# Editing a nanobody against an FMN reductase

The target is an NAD(P)H-dependent FMN reductase from Sphingomonadaceae.

Target sequence: MATTIGIIAGSAREGSLNVRLAELIAERLAQGGKAVWQASHADLDLPIFHGDLERTVFPAAALALKQRIAACDALVLVSPEYNSSVAPLLKNALDWASRSTGDEMALAVSAFRGKPVLLASATPGPGAGIRVLGHLRQIVQALQMLALPIELRVGNALAVFGGDVPDALTGQIALACDSLVDLAERLRP

Starting nanobody, numbered sequentially along its chain: QVQLVESGGGLVQAGGSLRLSCAASRRTSSIYYMAWFRQAPGKEREFVAKIRWRDGSTTYGDSVKGRFTISRDKGKNTVYLQMDSLKPEDTAVYYCAALVADVDGGFKEYSMYWGQGTQVTVSS

Predicted complex (target, then binder):
């Protein structure tokens, strides 16, 4: 069966840079014969997480996202940098998908535990998402994921994506995707 | 499932031209791009050109820039590769590919489809 990679981009309507980066990653993975899914904006349009909602009306979309995450062999998380940190759309999706459901023990983080993850960000300025990716690395560590040492950081992304994508970036995407796939495939039974 | 049917390959003398065609078997608004790759004997598959379906923007491999032109006919679900100034090193099997992004259950599902390939041989 083909290795399955899920992509979650935390940009909604204004995140064309991070959606573009997610698309480039999806292209490379699919070209390599991998099954690739990407959460759409509608899949991430979840109510803001809080415990009362969890107990009363667990959103069907959150459960569907959790099930997709649980079934895939690796994740790619792509976030813009908002206030030096993770976009709320992405953080909220992770908050919902990490909740225990059914017969799971509390704090099992079953959809995430042991799953390889590639972290990525594109910013219009030169910062390249170095702060957001540091925060995201701590988050995925708490989810007990296996974060790659390689990150994809694209600064000045308006210029970078304004024409042909530079060969250097295409090469970095290929290297990161290949590393993610190699780790995921080594961990498969 | 999308089937890709290539045509237009053959034998041509160096300096000559060929035009490849690839038709997709079904109409779909979910084609993200169509592309050409090639594989010469003893070499790995090499990217040649791609065209984004929605806006027509193109990307070329370095070895073919200025000599090859990719274009599309959305009405026929067909992509073309015009190959000019051909060189013996362009000899390869040329593969059509399509990246399709379908929506299933709200998620975007990416699938790459490949044609069977068409031989291009450039004689010196």
């Amino acid at each position: 069966m083909a290795t399955t990679i899920g992509i979650i981009a935390g940009s909604a309507r204004e995140g064309s840079l991070n959606v573009r980066l997610a698309e480039l990653i999806a292209e490379r993975l699919a070209q390599g014969g991998k099954a690739v899914w990407q959460a759409s904006h509608a899949d991430l349009d979840l109510p803001i997480f809080h415990g009362d909602l969890e107990r009363t009306v667990f959103p069907a979309a959150a459960l569907a996202l959790k099930q997709r995450i649980a079934a895939c062999d690796a994740l790619v998380l792509v976030s813009p940098e908002y206030n030096s940190s993770v976009a709320p759309l992405l953080k909220n999706a992770l908050d919902w998908a990490s909740r225990s459901t059914g017969d799971e023990m509390a704090l099992a983080v079953s959809a995430f535990r042991g799953k390889p993850v590639l972290l990525a960000s594109a910013t219009p300025g030169p910062g390249a998402g170095i702060r957001v990716l540091g925060h995201l690395r701590q988050i995925v560590q708490a989810l007990q994921m296996l974060a790659l040492p390689i990150e994809l950081r694209v600064g000045n992304a308006l210029a970078v994506f304004g024409g042909d994508v530079p060969d250097a970036l295409t090469g970095q995407i290929a290297l990161a995707c290949d590393s993610l796939v190699d780790l995921a495939e080594r961990l498969r039974p | 499932q999308v089937q890709l049917v290539e045509s237009g390959g053959g034998l041509v003398q160096a300096g000559g031209s060929l035009r490849l065609s690839c038709a997709a078997s079904r109409r779909t608004s979910s084609i993200y791009y169509m592309a050409w790759f090639r594989q010469a004997p003893g070499k790995e598959r090499e990217f040649v050109a791609k065209i984004r379906w929605r806006d027509g923007s193109t990307t070329y491999g370095d070895s073919v820039k200025g000599r090859f032109t990719i274009s599309r006919d959305k009405g026929k679900n067909t992509v073309y590769l015009q190959m000019d100034s051909l060189k013996p090193e362009d000899t390869a099997v040329y593969y059509c590919a399509a990246l399709v992004a379908d929506v299933d259950g709200g998620f975007k599902e990416y699938s790459m489809y490949w044609g069977q390939g068409t031989q291009v041989t450039v004689s010196s």

Every structure and outcome here was computed, and none comes from a binding measurement.

## Round 1: K108R

K108R in CDR3 was predicted to weaken binding, so the starting design stayed. K108 had formed a backbone-to-backbone hydrogen bond with target Q38, whereas the variant could not be placed reliably on the target. Arginine keeps both the charge and the backbone groups, so the contacts did not explain the loss.

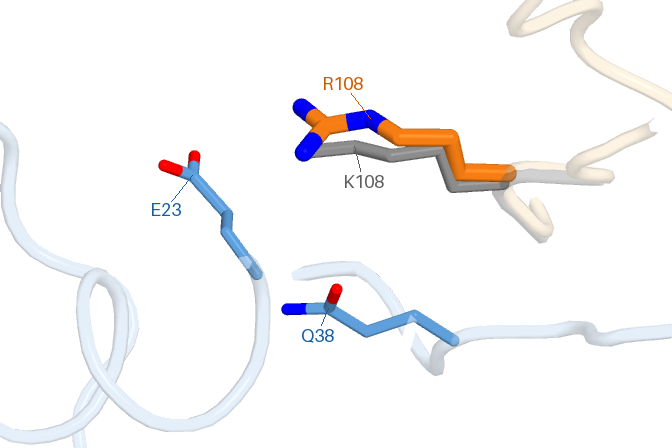
K108R near target E23 and Q38, with the old side chain gray, the new one orange and target residues blue. In every panel, a dashed line is a polar contact in that particular model; the description keeps to bonds found in a majority of the models.

## Round 2: Y32K, T59V, L99N

Together, Y32K, T59V and L99N gave a large predicted loss and were dropped. Y32 in CDR1 had hydrogen-bonded to target E23, both Y32 and L99 had rested against target E27, and T59 had only grazed target D164. No dependable arrangement emerged. Removing nonpolar surface from against the target helix may have been costly, but the edits could not be judged separately.

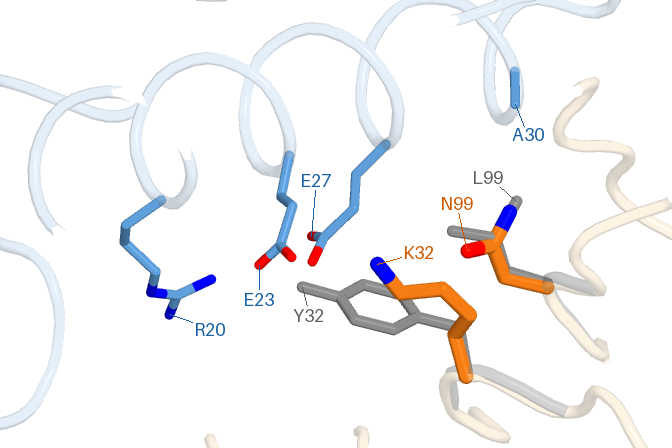
Y32K and L99N laid onto the earlier pose, near target R20, E23, E27 and A30.

## Round 3: Y33D, K50H

With Y33D and K50H, predicted affinity was about the same, and neither edit was kept. Y33 had leaned on target E27, while K50 in CDR2 had formed a salt bridge with it. The variant sat differently, with D33 against target L158 and H50 brushing it, so the tie said little about the original site.

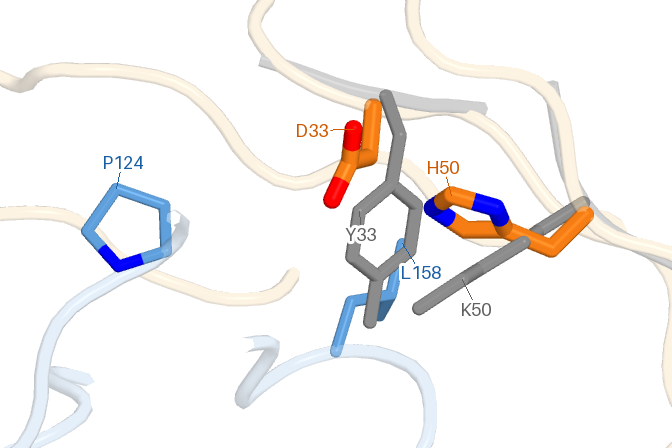
Y33D and K50H near target P124 and L158, with the old binder laid onto the new pose.

## Round 4: D104T

D104T in CDR3 was expected to enhance affinity and gave the best design so far. The backbone of D104 had hydrogen-bonded to target R68, which T104 touched only lightly, so the contacts did not account for the gain. Removing a negative charge from a loop that approached target D43 was one possible reason.

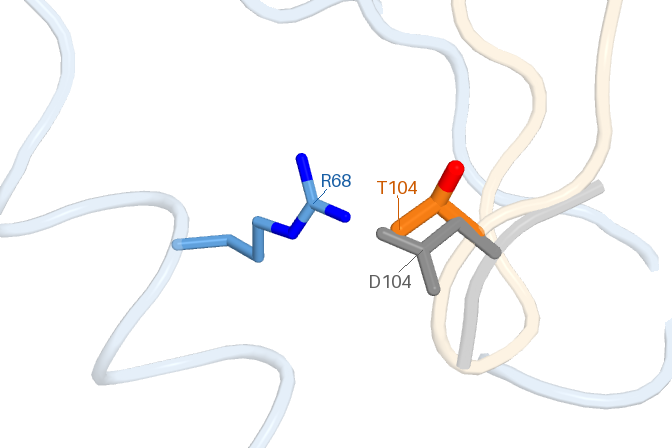
D104T beside target R68.

## Round 5: Y32K, Y110Q

Predicted affinity was far lower with Y32K and Y110Q, which were discarded. Y32 had hydrogen-bonded to target E23. Y110 had covered target A26 and V36, paired its backbone with that of V36 and hydrogen-bonded to target Q38. The variant had no trustworthy placement. Glutamine probably made a poor cover for this nonpolar patch, although Y32K may also have contributed.

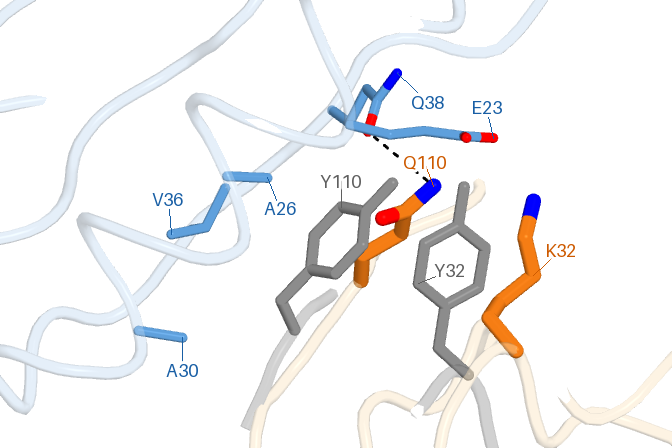
Y110Q and Y32K with target E23, A26, A30, V36 and Q38.

## Round 6: Y33A, M112L

The pair Y33A and M112L was expected to reduce affinity and was not retained. Alanine lost the tyrosine's contact with target E27, and branched leucine reached only target Q31, where flexible methionine had also reached A30. Elsewhere, binder Y32 lost its hydrogen bond to target E23, while binder R52 settled against target R20. Thinner coverage of the helix plausibly explained the result.

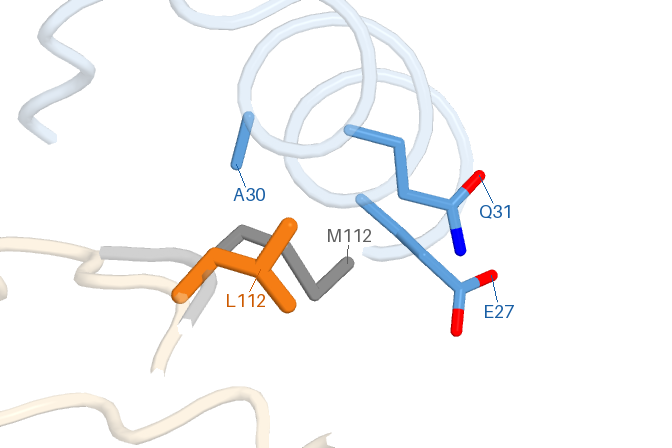
M112L beside target E27, A30 and Q31.

## Round 7: Y32S, T58V, F107P

Y32S, T58V and F107P were predicted to weaken binding greatly and were set aside. No reliable complex was obtained. F107 had nestled among target W37, A39, D43, L65 and R68, while Y32 had engaged target E23 and T58 had merely brushed target D164. Proline removes the aromatic ring and constrains the backbone, making F107P a likely but unproven cause.

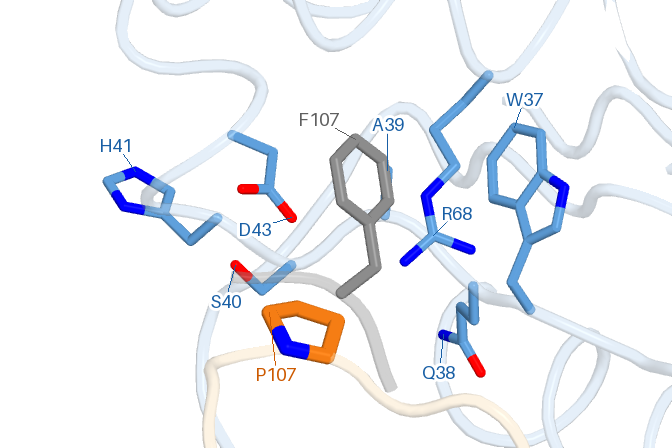
F107P laid onto the earlier pose, among target residues including W37, A39, D43 and R68.

## Round 8: K108R

K108R, now made alongside T104, left predicted affinity essentially unchanged and was not adopted. Arginine preserved the backbone pairing with target Q38 and added a salt bridge to target E23. Surface salt bridges often bring little net benefit, because both charges must shed water. The contrast with round 1 suggested that the edit's effect depended on the surrounding sequence.

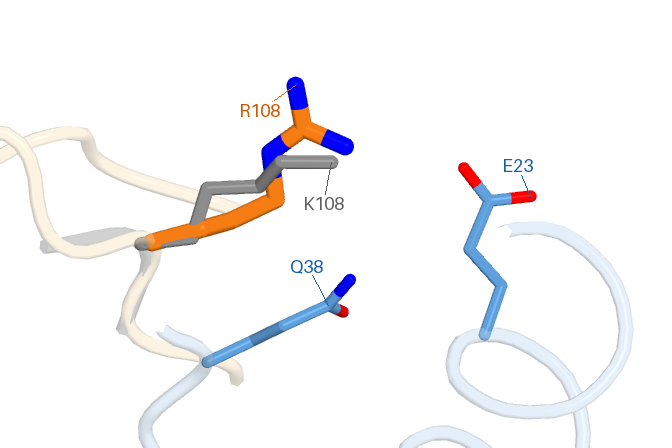
K108R with target E23 and Q38.

## Round 9: Y32E, K108R, Y110W

Combining Y32E, K108R and Y110W produced a predicted gain, and all three entered the best design so far. E32 lost the tyrosine's hold on target E23. R108 formed a salt bridge to that glutamate and lay against target Q38, keeping its backbone bond. W110 retained the earlier contacts and spread onto target E23 and Q38. Its larger ring may have spanned the target's helix and strand better, but this round could not apportion credit.

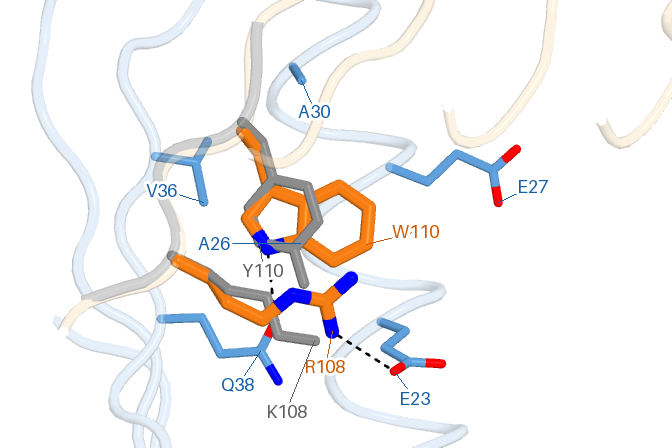
Y110W and K108R with target E23, A26, E27, A30, V36 and Q38.

## Round 10: L99R, W110D

A large predicted loss followed L99R and W110D, and both were dropped. L99 had rested on target E27, and W110 had covered target E23, A26, V36 and Q38. The variant could not be positioned with confidence. Aspartate would be expected to uncover the nonpolar patch and repel target E23, though the added arginine's share was unknown.

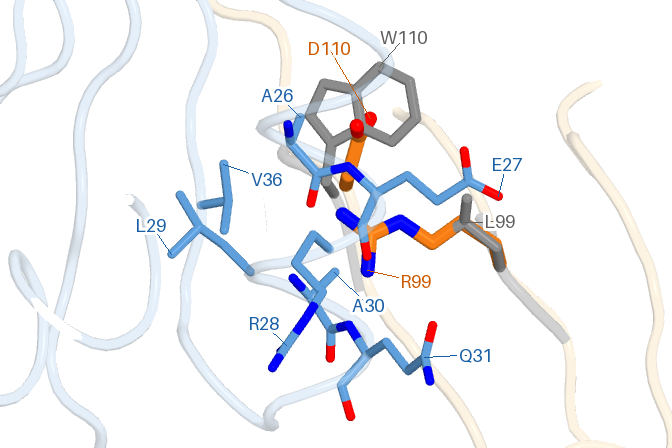
W110D and L99R laid onto the earlier pose, near target residues including A26, E27, A30 and V36.

## Round 11: G106S

G106S made no appreciable difference to predicted affinity, so glycine stayed. Its backbone hydrogen bond to target S40 gave way to faint serine contacts with target S40 and D43. Binder T104 also lost a backbone bond to target R68 that was present in the best design so far. These loop bonds apparently contributed little, or their loss was offset.

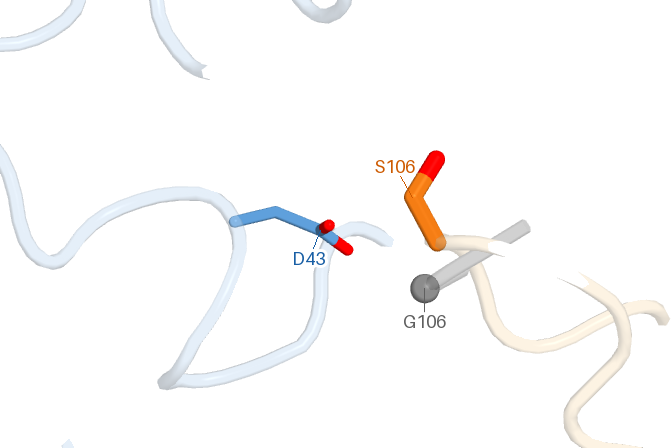
G106S beside target D43.

## Round 12: R108H, S111T

R108H with S111T was expected to reduce affinity sharply, and neither was kept. R108 had engaged target E23 and Q38, while S111 had skimmed target A30. The nanobody moved, bringing H108 to target E81 and P124, and T111 to target R13. Shorter, mostly neutral histidine may have supported the original site less well than lysine or arginine, but it was not tested alone.

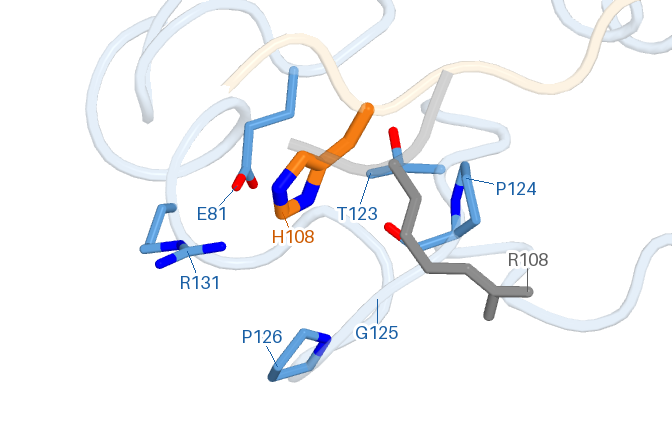
R108H near target residues including E81 and P124, with the old binder laid onto the new pose.

## Round 13: E32Y, T104Q

Predicted affinity was higher with E32Y and T104Q, and this became the best design so far. The restored tyrosine again lay against target E23 and hydrogen-bonded to it, where glutamate had made no lasting contact. Q104 kept the backbone bond to target R68. A neutral hydrogen-bond donor should suit an acidic helix better than another acid, although glutamine may have helped too.

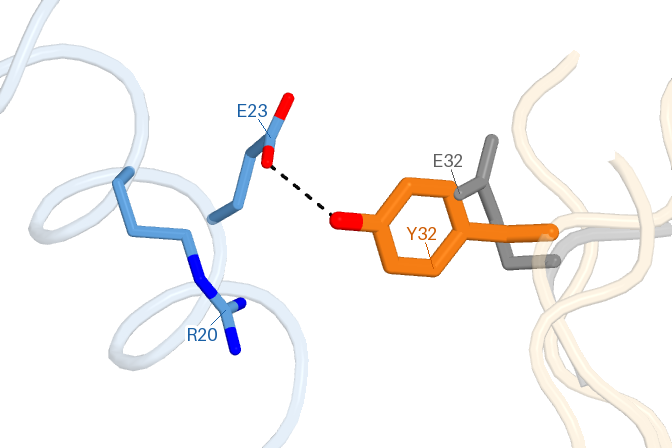
E32Y beside target R20 and E23.

## Round 14: K50F, T58L, F107V

K50F, T58L and F107V brought a large predicted loss and were discarded. The variant's placement was uncertain. Phenylalanine could not replace the salt bridge from K50 to target E27, and valine was probably too small for the space F107 had filled around target W37 and L65. T58 had scarcely met target D164. No single edit could be blamed.

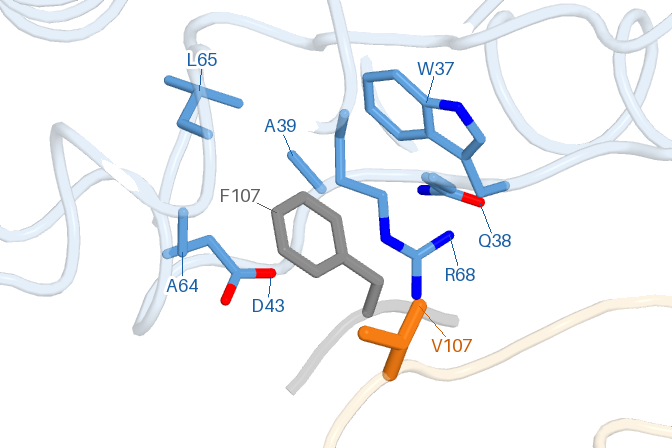
F107V laid onto the earlier pose, among target residues including W37, A39, D43, L65 and R68.

## Round 15: F107I, E109R

F107I and E109R were predicted to weaken binding severely and were not carried forward. Isoleucine still met target W37 and R68 but lost A39, D43 and L65. R109 turned a salt bridge with target R68 into a close approach of positive charges, and binder Q104 lost its backbone bond to that arginine. Poorer filling and repulsion probably both mattered.

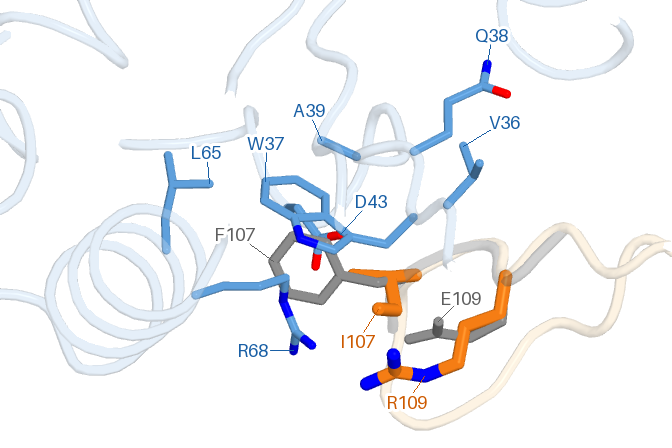
F107I and E109R with target residues including W37, A39, D43, L65 and R68.

## Round 16: Y33K, L99A

Y33K plus L99A lowered predicted affinity, leaving the best design so far unchanged. K33 replaced tyrosine's hydrogen bond to target E27 with a salt bridge, but binder K50 lost its own bridge there, and A99 hardly reached that glutamate. Framework F37 also left target Q31. New contacts from binder R52 to target R20 and binder W110 to target E27 apparently did not compensate.

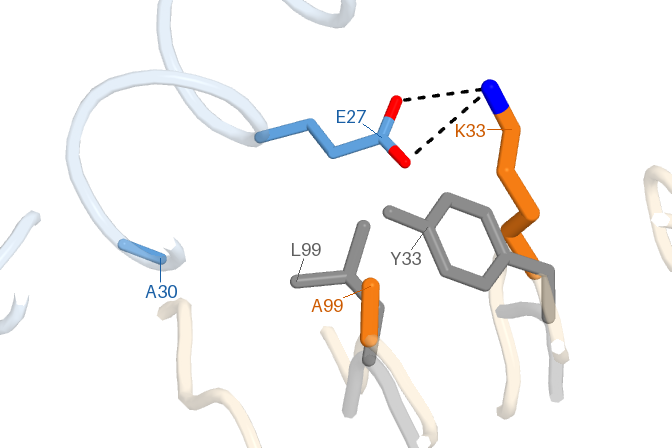
Y33K and L99A beside target E27 and A30.

## Round 17: W110Y

On its own, W110Y was expected to reduce affinity greatly, so tryptophan remained. Tyrosine kept the hydrogen bonds to target V36 and Q38 and still covered target A26 and V36, but no longer pressed against target E23 and Q38. This isolated the value of tryptophan in this design and pointed to its broader ring as the reason.

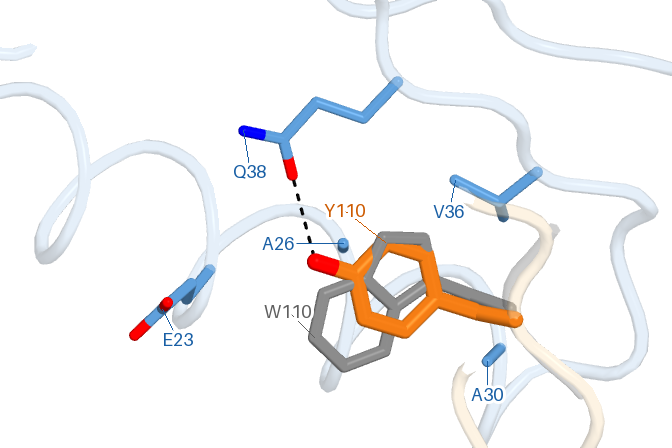
W110Y with target E23, A26, A30, V36 and Q38.

## Round 18: G105L, E109K

G105L with E109K gave a predicted loss and was dropped. G105 had made no stable target contact, and leucine only grazed target D43. K109 gave up the salt bridge to target R68 for a glancing contact with target V36, while binder Q104 lost its backbone bond to R68. As in round 15, charge reversal at position 109 was a plausible cause.

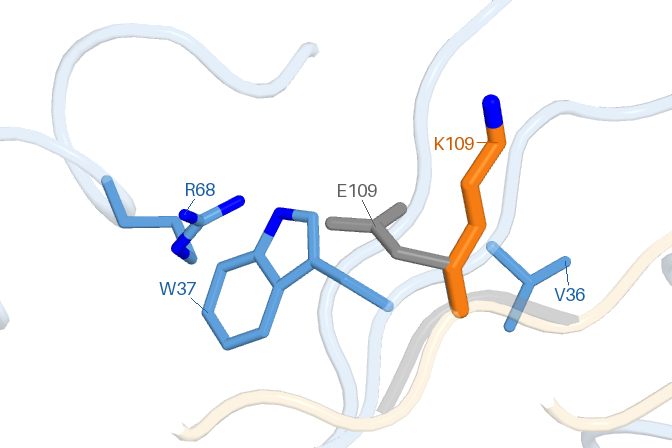
E109K near target V36, W37 and R68.

## The final design and what this target wants

The best design overall came from round 13 and differed from the start by D104Q, K108R and Y110W. Its predicted affinity was far higher than at the start, and its interface was modelled with moderate confidence.

Final sequence: QVQLVESGGGLVQAGGSLRLSCAASRRTSSIYYMAWFRQAPGKEREFVAKIRWRDGSTTYGDSVKGRFTISRDKGKNTVYLQMDSLKPEDTAVYYCAALVADVQGGFREWSMYWGQGTQVTVSS

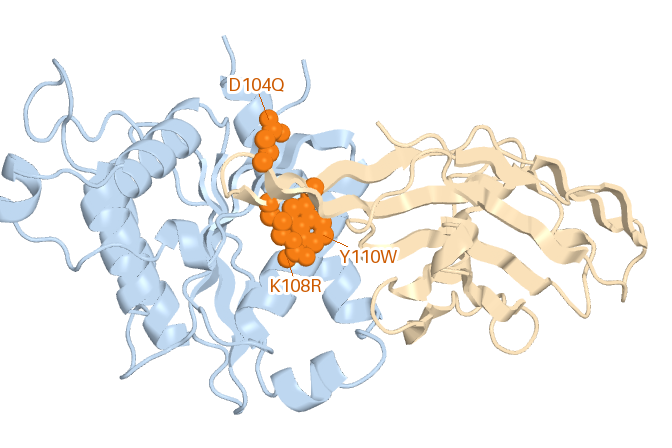
The final complex, with the target pale blue, the binder pale orange and side chains that differ from the start as orange spheres.

The predictions favored an interface carried by CDR3, with large aromatic side chains flanking a stretch that paired with the target's strand. Tryptophan at 110, over target E23, A26, V36 and Q38, had the clearest support. Phenylalanine at 107 filled the space around target W37 and L65, although its replacements were only tested with other edits.

They also favored matching charges: binder E109 opposite target R68, K50 opposite target E27, and R108 opposite target E23, though that arginine gave no gain alone. Binder Y32, Y33, L99 and M112 covered the target helix with aromatic or nonpolar side chains, and position 104 did better with a neutral polar residue than with aspartate.

The predictions argued against smaller side chains at 107 or 110, a positive charge at 109, and trimming the residues that covered the helix.